The target is a DUF3102 domain-containing protein from Rhizobium fredii: DKLRKRVGEANTLERRIELGRRLIKIKADLPHGHFGPWVRDTSGWSPATVHNYMRLAKEADLQERAAA

The starting binder is a nanobody (VHH) of 126 residues: QVQLVESGGGLVQAGGSLRLSCAASGRTSDIIIMGWFRQAPGKEREIVGAITSLFGRTYYADSVRGRVTISRDYAQNTVYLQMNSLKPEDTAVYYCAATLRPIILGSLQTATDLYWGQGTQVTVSS

Here is the predicted structure of the unmutated complex.
């Protein structure tokens, strides 16, 4: 159970980071003010949830840059 | 470029079930929404339902609500349409569609520049 849970958690974290990266890209491609309404309508998520996913991606990108 | 290939169509008796599949290839990581449309003979093409790629949120047309389920397999870039309690009125060619544009889910019915599959025939006999 612990091994299965750890493997599942790693996949979940990696998926969350990927989602965050896609959200950052979509936001950059949308006109100012369009991202919030779009993500709310298509996901039903709170602004805080969206922010957390994007923050995870930004933190991951910073760590990858520092390690390079 | 995105390519979509539908499968799973066929002949089924009223009250029966079918599961359609839509396999996507190409720029699949850029897909924002995938959906299912249908077109019966002599009628306009209409949305059946849709799913957002990023969030898994679904939309269903009123005519099929409660009888269909859209799901996806992220690993295979495949979206499914499970249809239950089929009626002769469900007879149509079913098409998979996708967009890479971040439109809202309810706008798929009227969206332009969608990628389309070739369609799969579903025939429901009485």
């Amino acid at each position: 159970d612990k091994l299965r849970k750890r493997v599942g958690e790693a996949n979940t974290l990696e998926r969350r980071i990927e989602l965050g990266r896609r959200l950052i890209k979509i936001k950059a491609d949308l006109p100012h003010g369009h991202f919030g309404p779009w993500v709310r309508d298509t996901s039903g998520w709170s602004p805080a949830t969206v922010h957390n996913y994007m923050r995870l991606a930004k933190e991951a990108d910073l760590q990858e840059r520092a390690a390079a | 470029q995105v390519q979509l290939v539908e499968s799973g169509g066929g002949l089924v008796q009223a009250g029966g079930s079918l599961r359609l599949s839509c396999a996507a290839s190409g720029r699949t990581s850029d897909i924002i929404i995938m959906g299912w449309f249908r077109q019966a003979p002599g009628k306009e093409r209409e949305i059946v339902g849709a799913i957002t790629s990023l969030f898994g949120r679904t939309y269903y047309a009123d005519s099929v609500r409660g009888r269909v389920t859209i799901s996806r397999d992220y690993a295979q870039n495949t979206v499914y349409l499970q249809m239950n309690s089929l009626k002769p009125e469900d007879t149509a060619v079913y098409y998979c569609a996708a967009t890479l544009r971040p439109i809202i889910l309810g706008s798929l019915q009227t969206a332009t520049d969608l990628y389309w599959g070739q369609g799969t025939q579903v025939t429901v006999s009485s």

The site is largely helical. Target Leu19, Arg22, Leu23 and Ile26 form one part, and another runs from target Trp38 through Asp41 and Thr42 into a loop bearing Ser43 and Trp45. The binder meets this surface mainly with CDR2 and CDR3. Each chain is numbered sequentially, without an antibody scheme, and all substitutions are in the binder. The structures and outcomes here come from a prediction model, and no binding has been measured.

## Round 1: Pro102 to Ala

Pro102 in CDR3 rests against target Ile26, Leu30 and Trp38, and its backbone hydrogen-bonds to that tryptophan. With Ala in its place, predicted affinity is lower than for the starting design, which remains the current lead. The variant cannot be placed reliably on the target. Losing the ring probably costs both nonpolar contact and loop rigidity.

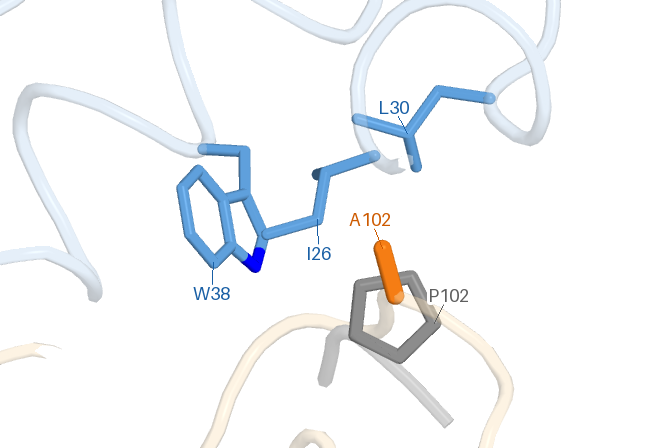
Pro102 to Ala beside target Ile26, Leu30 and Trp38, with the old side chain gray, the new one orange and target residues blue. These views use one predicted model apiece and draw its polar contacts as dashes; some don't hold up in repeat predictions, and the text doesn't count them.

## Round 2: Phe55 to Ser

Ser replaces Phe55 of CDR2, which contacts target Leu23, Trp38, Val39, Thr42, Ser43 and Trp45. Predicted affinity increases, and the variant becomes the current lead. Ser55 hydrogen-bonds to the backbone of target Ser43 and lies against Gly44 and Trp45. Binder Leu54 now reaches target Trp45, while binder Arg57 trades target Thr42 and Ser43 for Gly44. A small polar residue may suit the loop's accessible backbone better than a bulky ring does.

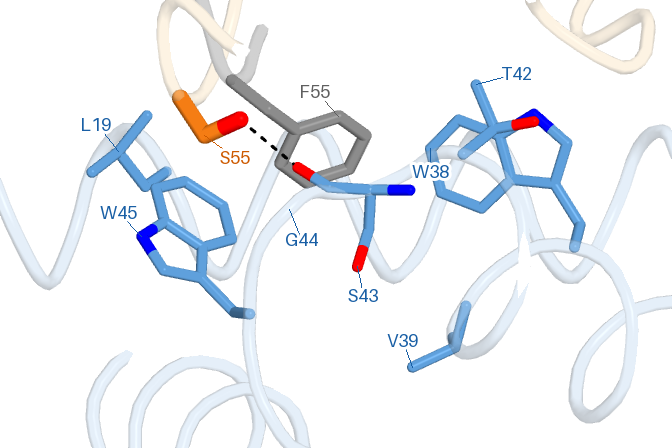
Phe55 to Ser, with target Trp38, Thr42, Ser43, Gly44 and Trp45.

## Round 3: Pro102 to Asp

Pro102, set among target Ile26, Leu30 and Trp38, changes to Asp. This variant scores far below the current lead, and its pose is too uncertain to read. A carboxylate would likely pay heavily for shedding water against so nonpolar a patch.

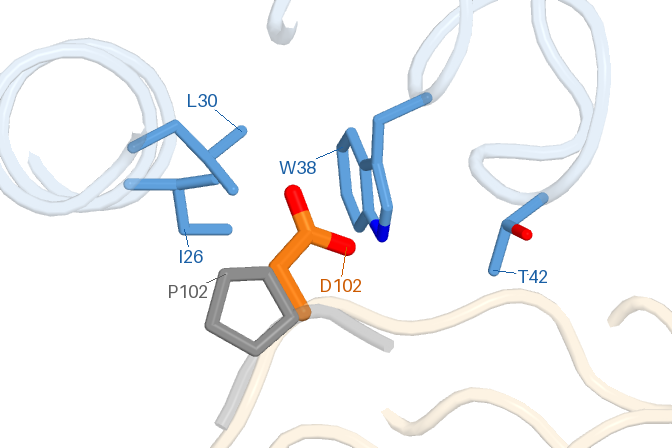
Pro102 to Asp, overlaid on the earlier design's pose, with target Ile26, Leu30, Trp38 and Thr42.

## Round 4: Ile103 to Ser

Ile103 in CDR3 meets target Trp38 through a backbone hydrogen bond. On substitution with Ser, predicted affinity decreases. The bond survives, so the contacts do not explain the loss; an effect on loop shape is possible.

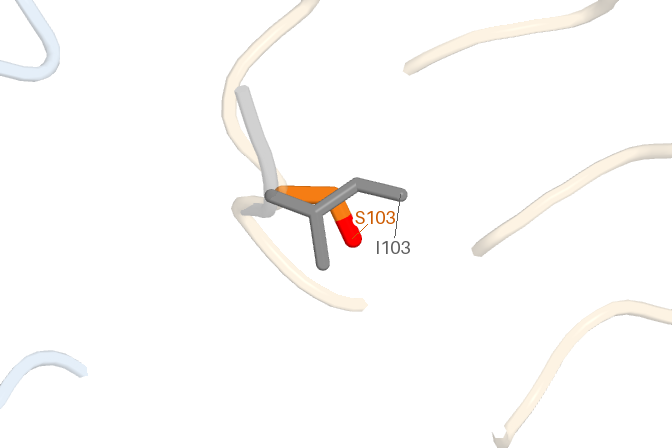
Ile103 to Ser, with no target residue near enough to draw.

## Round 5: Thr52 to Asn

Asn takes the place of Thr52, a CDR2 residue lying against target Thr42. Predicted affinity is essentially unchanged, and Thr stays. Asn52 hydrogen-bonds to target Thr42, and binder Ile32, Leu54 and Arg57 pick up contacts with target Trp38, Arg15 and Ser43, respectively. The new polar interactions may only repay the cost of displacing water.

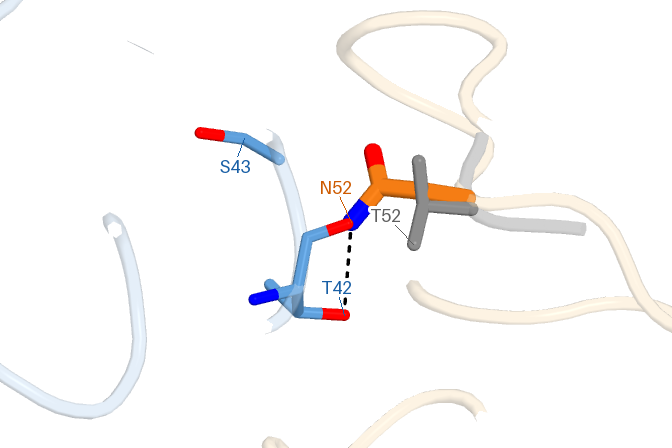
Thr52 to Asn, with target Thr42 and Ser43.

## Round 6: Ile103 to Leu and Ile104 to Phe

Ile103, bonded through its backbone to target Trp38, becomes Leu, while Ile104, which touches target Trp38 and Asp41, becomes Phe. The pair outperforms the current lead in silico, and both are carried forward. Leu103 keeps the bond, and Phe104 adds target Pro37 to the old contacts. Binder Pro102 also reaches target Asp29, and binder Leu105 settles against target Asp41. An aromatic face beside proline and tryptophan is a plausible source of the gain, although this round cannot separate the substitutions.

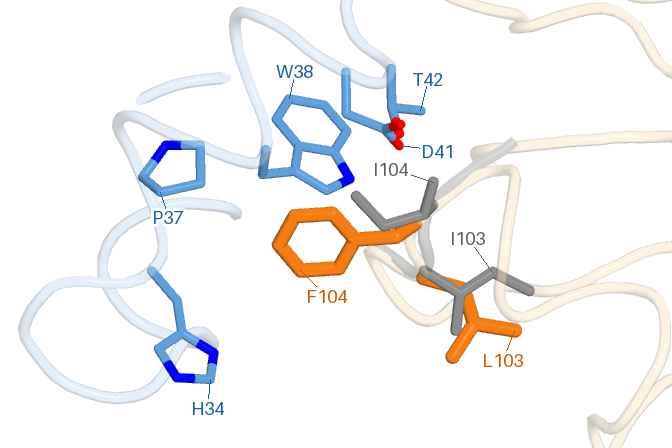
Ile103 to Leu and Ile104 to Phe, with target His34, Pro37, Trp38 and Asp41.

## Round 7: Ser53 to Lys

Ser53 in CDR2 only grazes target Arg22. The Lys variant is inferior by the score. Lys53 finds no lasting partner, binder Leu105 loses its hold on target Asp41, and binder Ile33 leaves target Thr42. A long, positively charged side chain may be unwelcome so near an arginine.

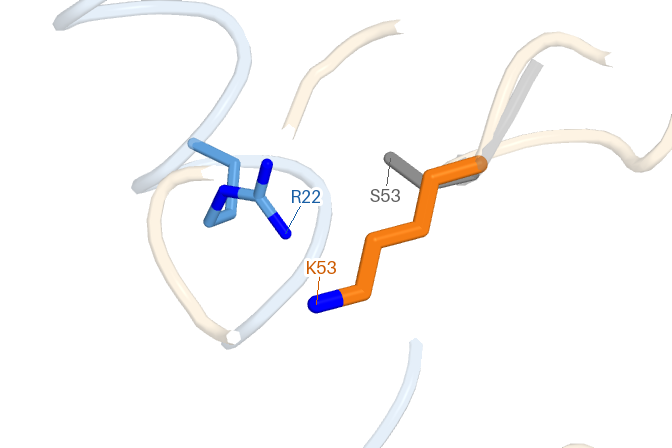
Ser53 to Lys, with target Arg22.

## Round 8: Asp30 to Glu and Leu105 to Phe

Glu replaces Asp30 of CDR1, which brushes target Arg22. Phe replaces Leu105 of CDR3, which lies against target Asp41 and Thr42 and hydrogen-bonds to both through its backbone. The variant scores about level with the current lead and is not adopted. Glu30 remains peripheral, and Phe105 keeps only the packing against target Thr42. Binder Ile33 loses that threonine, and binder Arg72 approaches the like-charged target Arg15. The contacts do not show why these apparent costs go unpenalized.

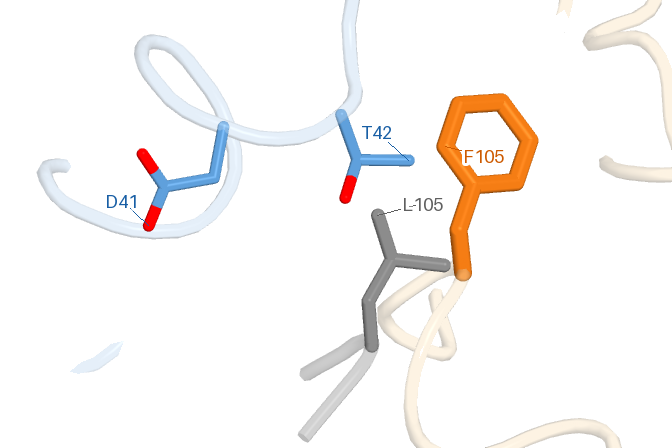
Leu105 to Phe, with target Asp41 and Thr42.

## Round 9: Leu54 to Glu

Leu54 of CDR2 nestles among target Leu19, Arg22, Leu23, Ile26 and Trp45. With Glu here, predicted affinity is lower. Glu54 forms salt bridges with target Arg15 and Arg22 but gives up Leu23 and Ile26, and binder Leu105 parts from target Asp41. Charge pairing apparently fails to compensate for putting a carboxylate in a mostly hydrophobic setting.

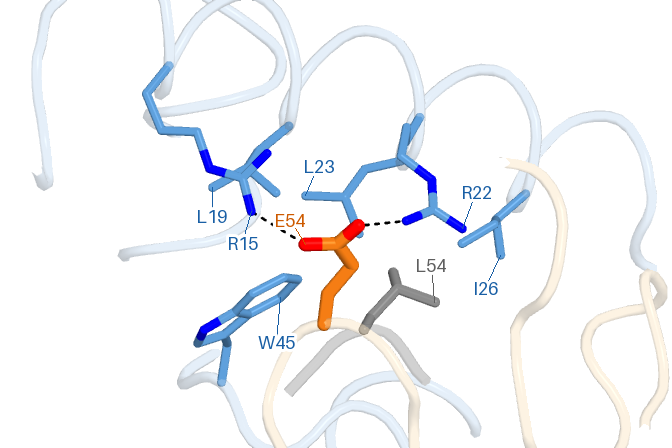
Leu54 to Glu, with target Arg15, Leu19, Arg22, Leu23, Ile26 and Trp45.

## Round 10: Gly106 to Ser

Gly106 in CDR3, in only marginal contact with target Asp41, becomes Ser. The variant is superior by the score and takes over as the current lead. Ser106 hydrogen-bonds to target Asp41 through both backbone and side chain. Binder Arg57 gains a bond to the backbone of target Arg40, though binder Ile33 and Leu105 lose some packing. An amide and a hydroxyl are natural partners for a carboxylate, and replacing glycine may also steady the loop.

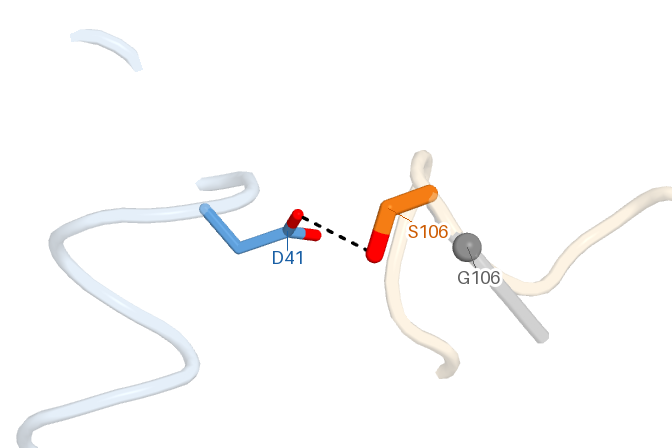
Gly106 to Ser, with target Asp41.

## Round 11: Ile32 to Thr

Thr is substituted for Ile32 of CDR1, which leans on target Ile26. Predicted affinity decreases. The binder shifts, bringing its Thr32 to target Trp38 and its Asp30 into a salt bridge with target Lys25, while binder Arg57, Pro102 and Leu105 each give up contact. The larger, nonpolar Ile probably helps set the binder's orientation.

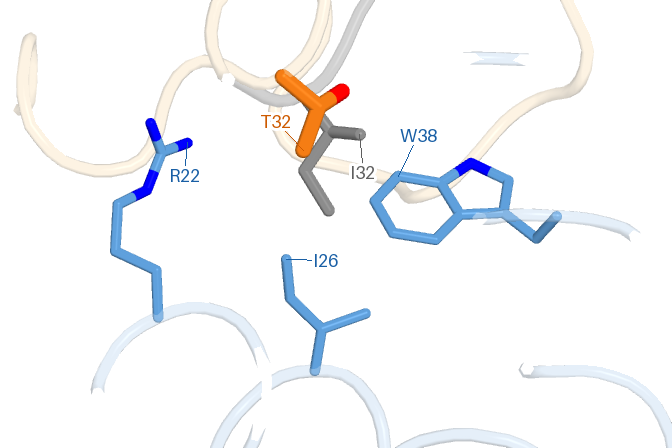
Ile32 to Thr, with target Arg22, Ile26 and Trp38.

## Round 12: Phe104 to Thr

Phe104 covers target Pro37, Trp38 and Asp41. With Thr instead, the design underperforms the current lead in silico. Thr104 hardly reaches the target, and hydrogen bonds vanish from binder Ser106 to target Asp41 and from binder Arg57 to target Arg40. The ring seems to support the surrounding polar contacts as well as making its own.

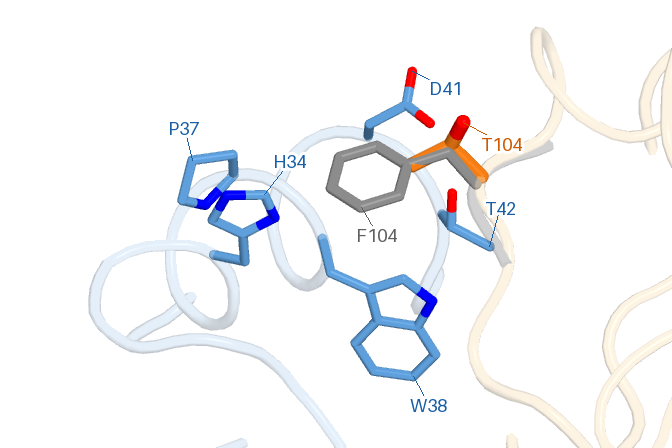
Phe104 to Thr, with target Pro37, Trp38, Asp41 and Thr42.

## Round 13: Ser53 to Ile and Phe104 to Thr

Ser53, which hydrogen-bonds to target Arg22 in the current lead, becomes Ile, and Thr again replaces Phe104 over target Pro37, Trp38 and Asp41. The combination scores below the current lead. Ile53 has no consistent contact, and Thr104 merely skims target Thr42. Among other rearrangements, binder Tyr74 meets target Arg15, while binder Arg57 and Leu105 lose hydrogen bonding. Since Thr104 is unfavorable alone, the share due to Ile53 is unclear.

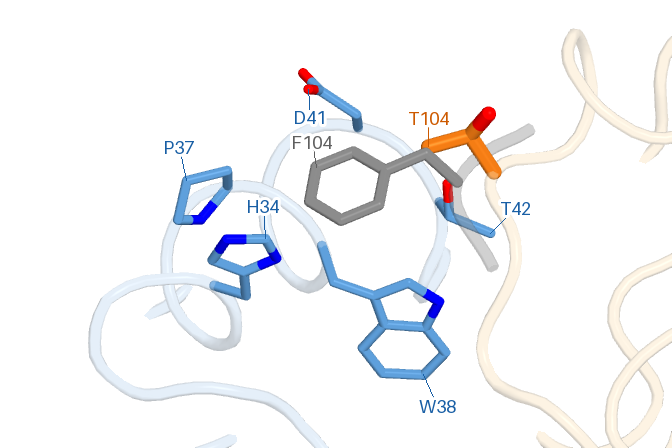
The Phe104 to Thr substitution of this pair, with target Pro37, Trp38, Asp41 and Thr42.

## Round 14: Ile33 to Met and Thr52 to Glu

Ile33 of CDR1, at the fringe of target Thr42, changes to Met, and Thr52, in direct contact with it, changes to Glu. Predicted affinity is much lower. Both new residues touch that threonine, but hydrogen bonds are lost from binder Arg57 and the Ser106 backbone to target Asp41, and from binder Pro102 to target Trp38. Crowding, or added negative charge near target Asp41, could be responsible; neither substitution is tested alone.

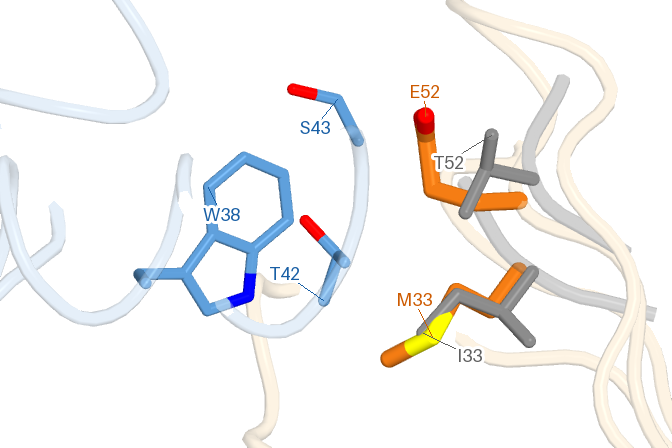
Ile33 to Met and Thr52 to Glu, with target Trp38, Thr42 and Ser43.

## Round 15: Leu54 to Val

Leu54, now against target Leu19, Arg22 and Trp45, is shortened to Val. Predicted affinity decreases sharply. Of those partners, Val54 retains only Trp45. CDR2 gains hydrogen bonds to the backbone of target Thr42, but binder Leu105 and Ser106 lose backbone bonds. Hydrophobicity alone appears insufficient here without the reach of leucine.

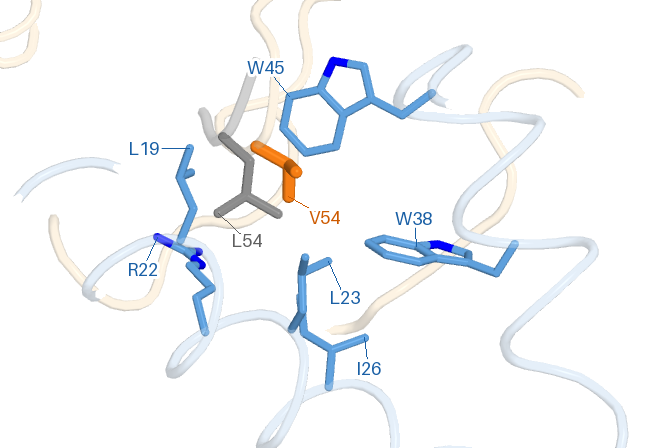
Leu54 to Val, with target Leu19, Arg22, Leu23 and Trp45.

## Round 16: Leu103 to Tyr

Tyr replaces Leu103, whose contact is a backbone hydrogen bond to target Trp38. By the score, the variant is inferior. That bond persists, while the backbone bond from binder Ser106 to target Asp41 disappears. As with Ser at this position, the effect looks indirect, perhaps reflecting a loop conformation that prefers an aliphatic side chain.

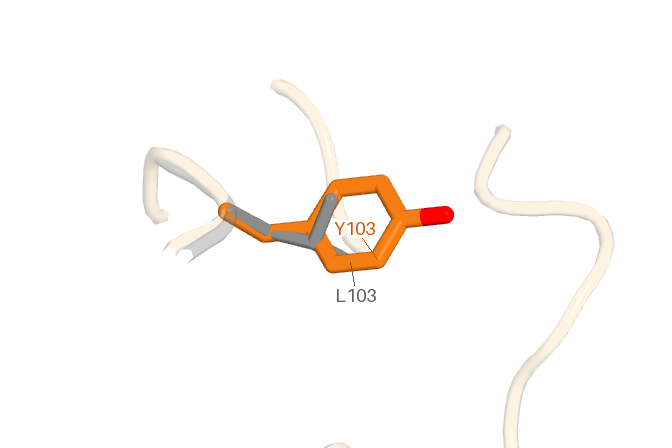
Leu103 to Tyr, with no target residue within drawing range.

## Round 17: Phe104 to Val

Phe104, spanning target Pro37, Trp38 and Asp41, is exchanged for Val. The result underperforms the current lead in silico by a wide margin. Val104 touches only target Trp38, and binder Arg57 and Ser106 lose the same bonds as with Thr104 alone. Both small, branched replacements suggest that the ring's breadth matters, though the contacts do not explain why Val costs more.

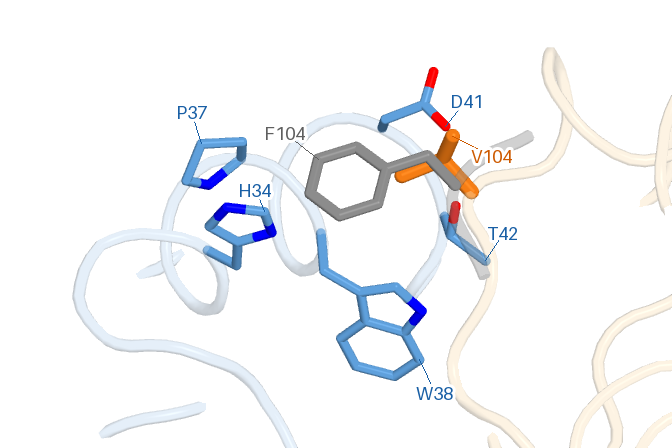
Phe104 to Val, with target His34, Pro37, Trp38 and Asp41.

## Round 18: Ser55 to Gly and Pro102 to Glu

Gly replaces Ser55, which engages the target loop from Ser43 to Trp45, and Glu replaces Pro102, which contacts target Ile26, Asp29, Leu30 and Trp38. Predicted affinity is far lower. Gly55 bonds backbone to backbone with target Ser43 but loses the packing on the loop. Glu102 loses target Trp38 and sits near the negative charge of target Asp29. This echoes the result with Asp102, although Gly55 may contribute too.

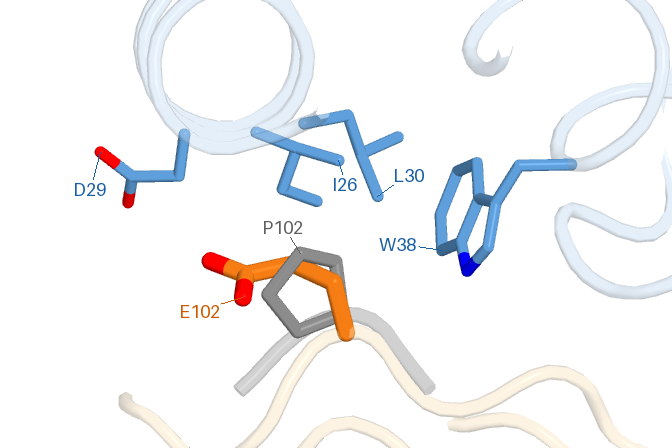
Pro102 to Glu, with target Ile26, Asp29, Leu30 and Trp38.

## The resulting design

The best design overall is the lead from round 10: QVQLVESGGGLVQAGGSLRLSCAASGRTSDIIIMGWFRQAPGKEREIVGAITSLSGRTYYADSVRGRVTISRDYAQNTVYLQMNSLKPEDTAVYYCAATLRPLFLSSLQTATDLYWGQGTQVTVSS

It carries Phe55 to Ser, Ile103 to Leu, Ile104 to Phe and Gly106 to Ser. Its predicted affinity is much higher than that of the starting design, and its interface is modelled with moderate confidence.

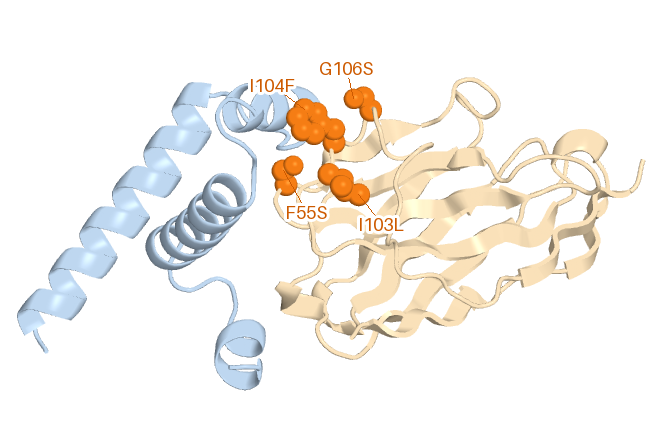
The final complex, with the target pale blue, the binder pale orange and side chains that differ from the start as orange spheres.

## What the predictions favor

The predictions favor well-fitted nonpolar residues at the heart of the interface: Pro102 against target Ile26, Leu30 and Trp38, a broad aromatic ring at 104 over target Pro37 and Trp38, and Leu54 reaching target Leu19, Arg22 and Trp45. Binder Ile32 and an aliphatic residue at 103 appear to support this arrangement.

Around them, small hydrogen-bonding side chains are preferred, with Ser55 at the backbone of target Ser43, Ser106 at target Asp41 and Ser53 beside target Arg22. Binder Arg57 and the CDR3 backbone add bonds along the target stretch from Trp38 to Thr42, and unfavorable variants often disturb them.

The predictions argue against acidic residues at binder positions 54 and 102, shorter side chains at 54 and 104, Phe at 55, Lys at 53, and Met33 combined with Glu52. On this target, a new salt bridge is not expected to help when it comes at the expense of the hydrophobic fit.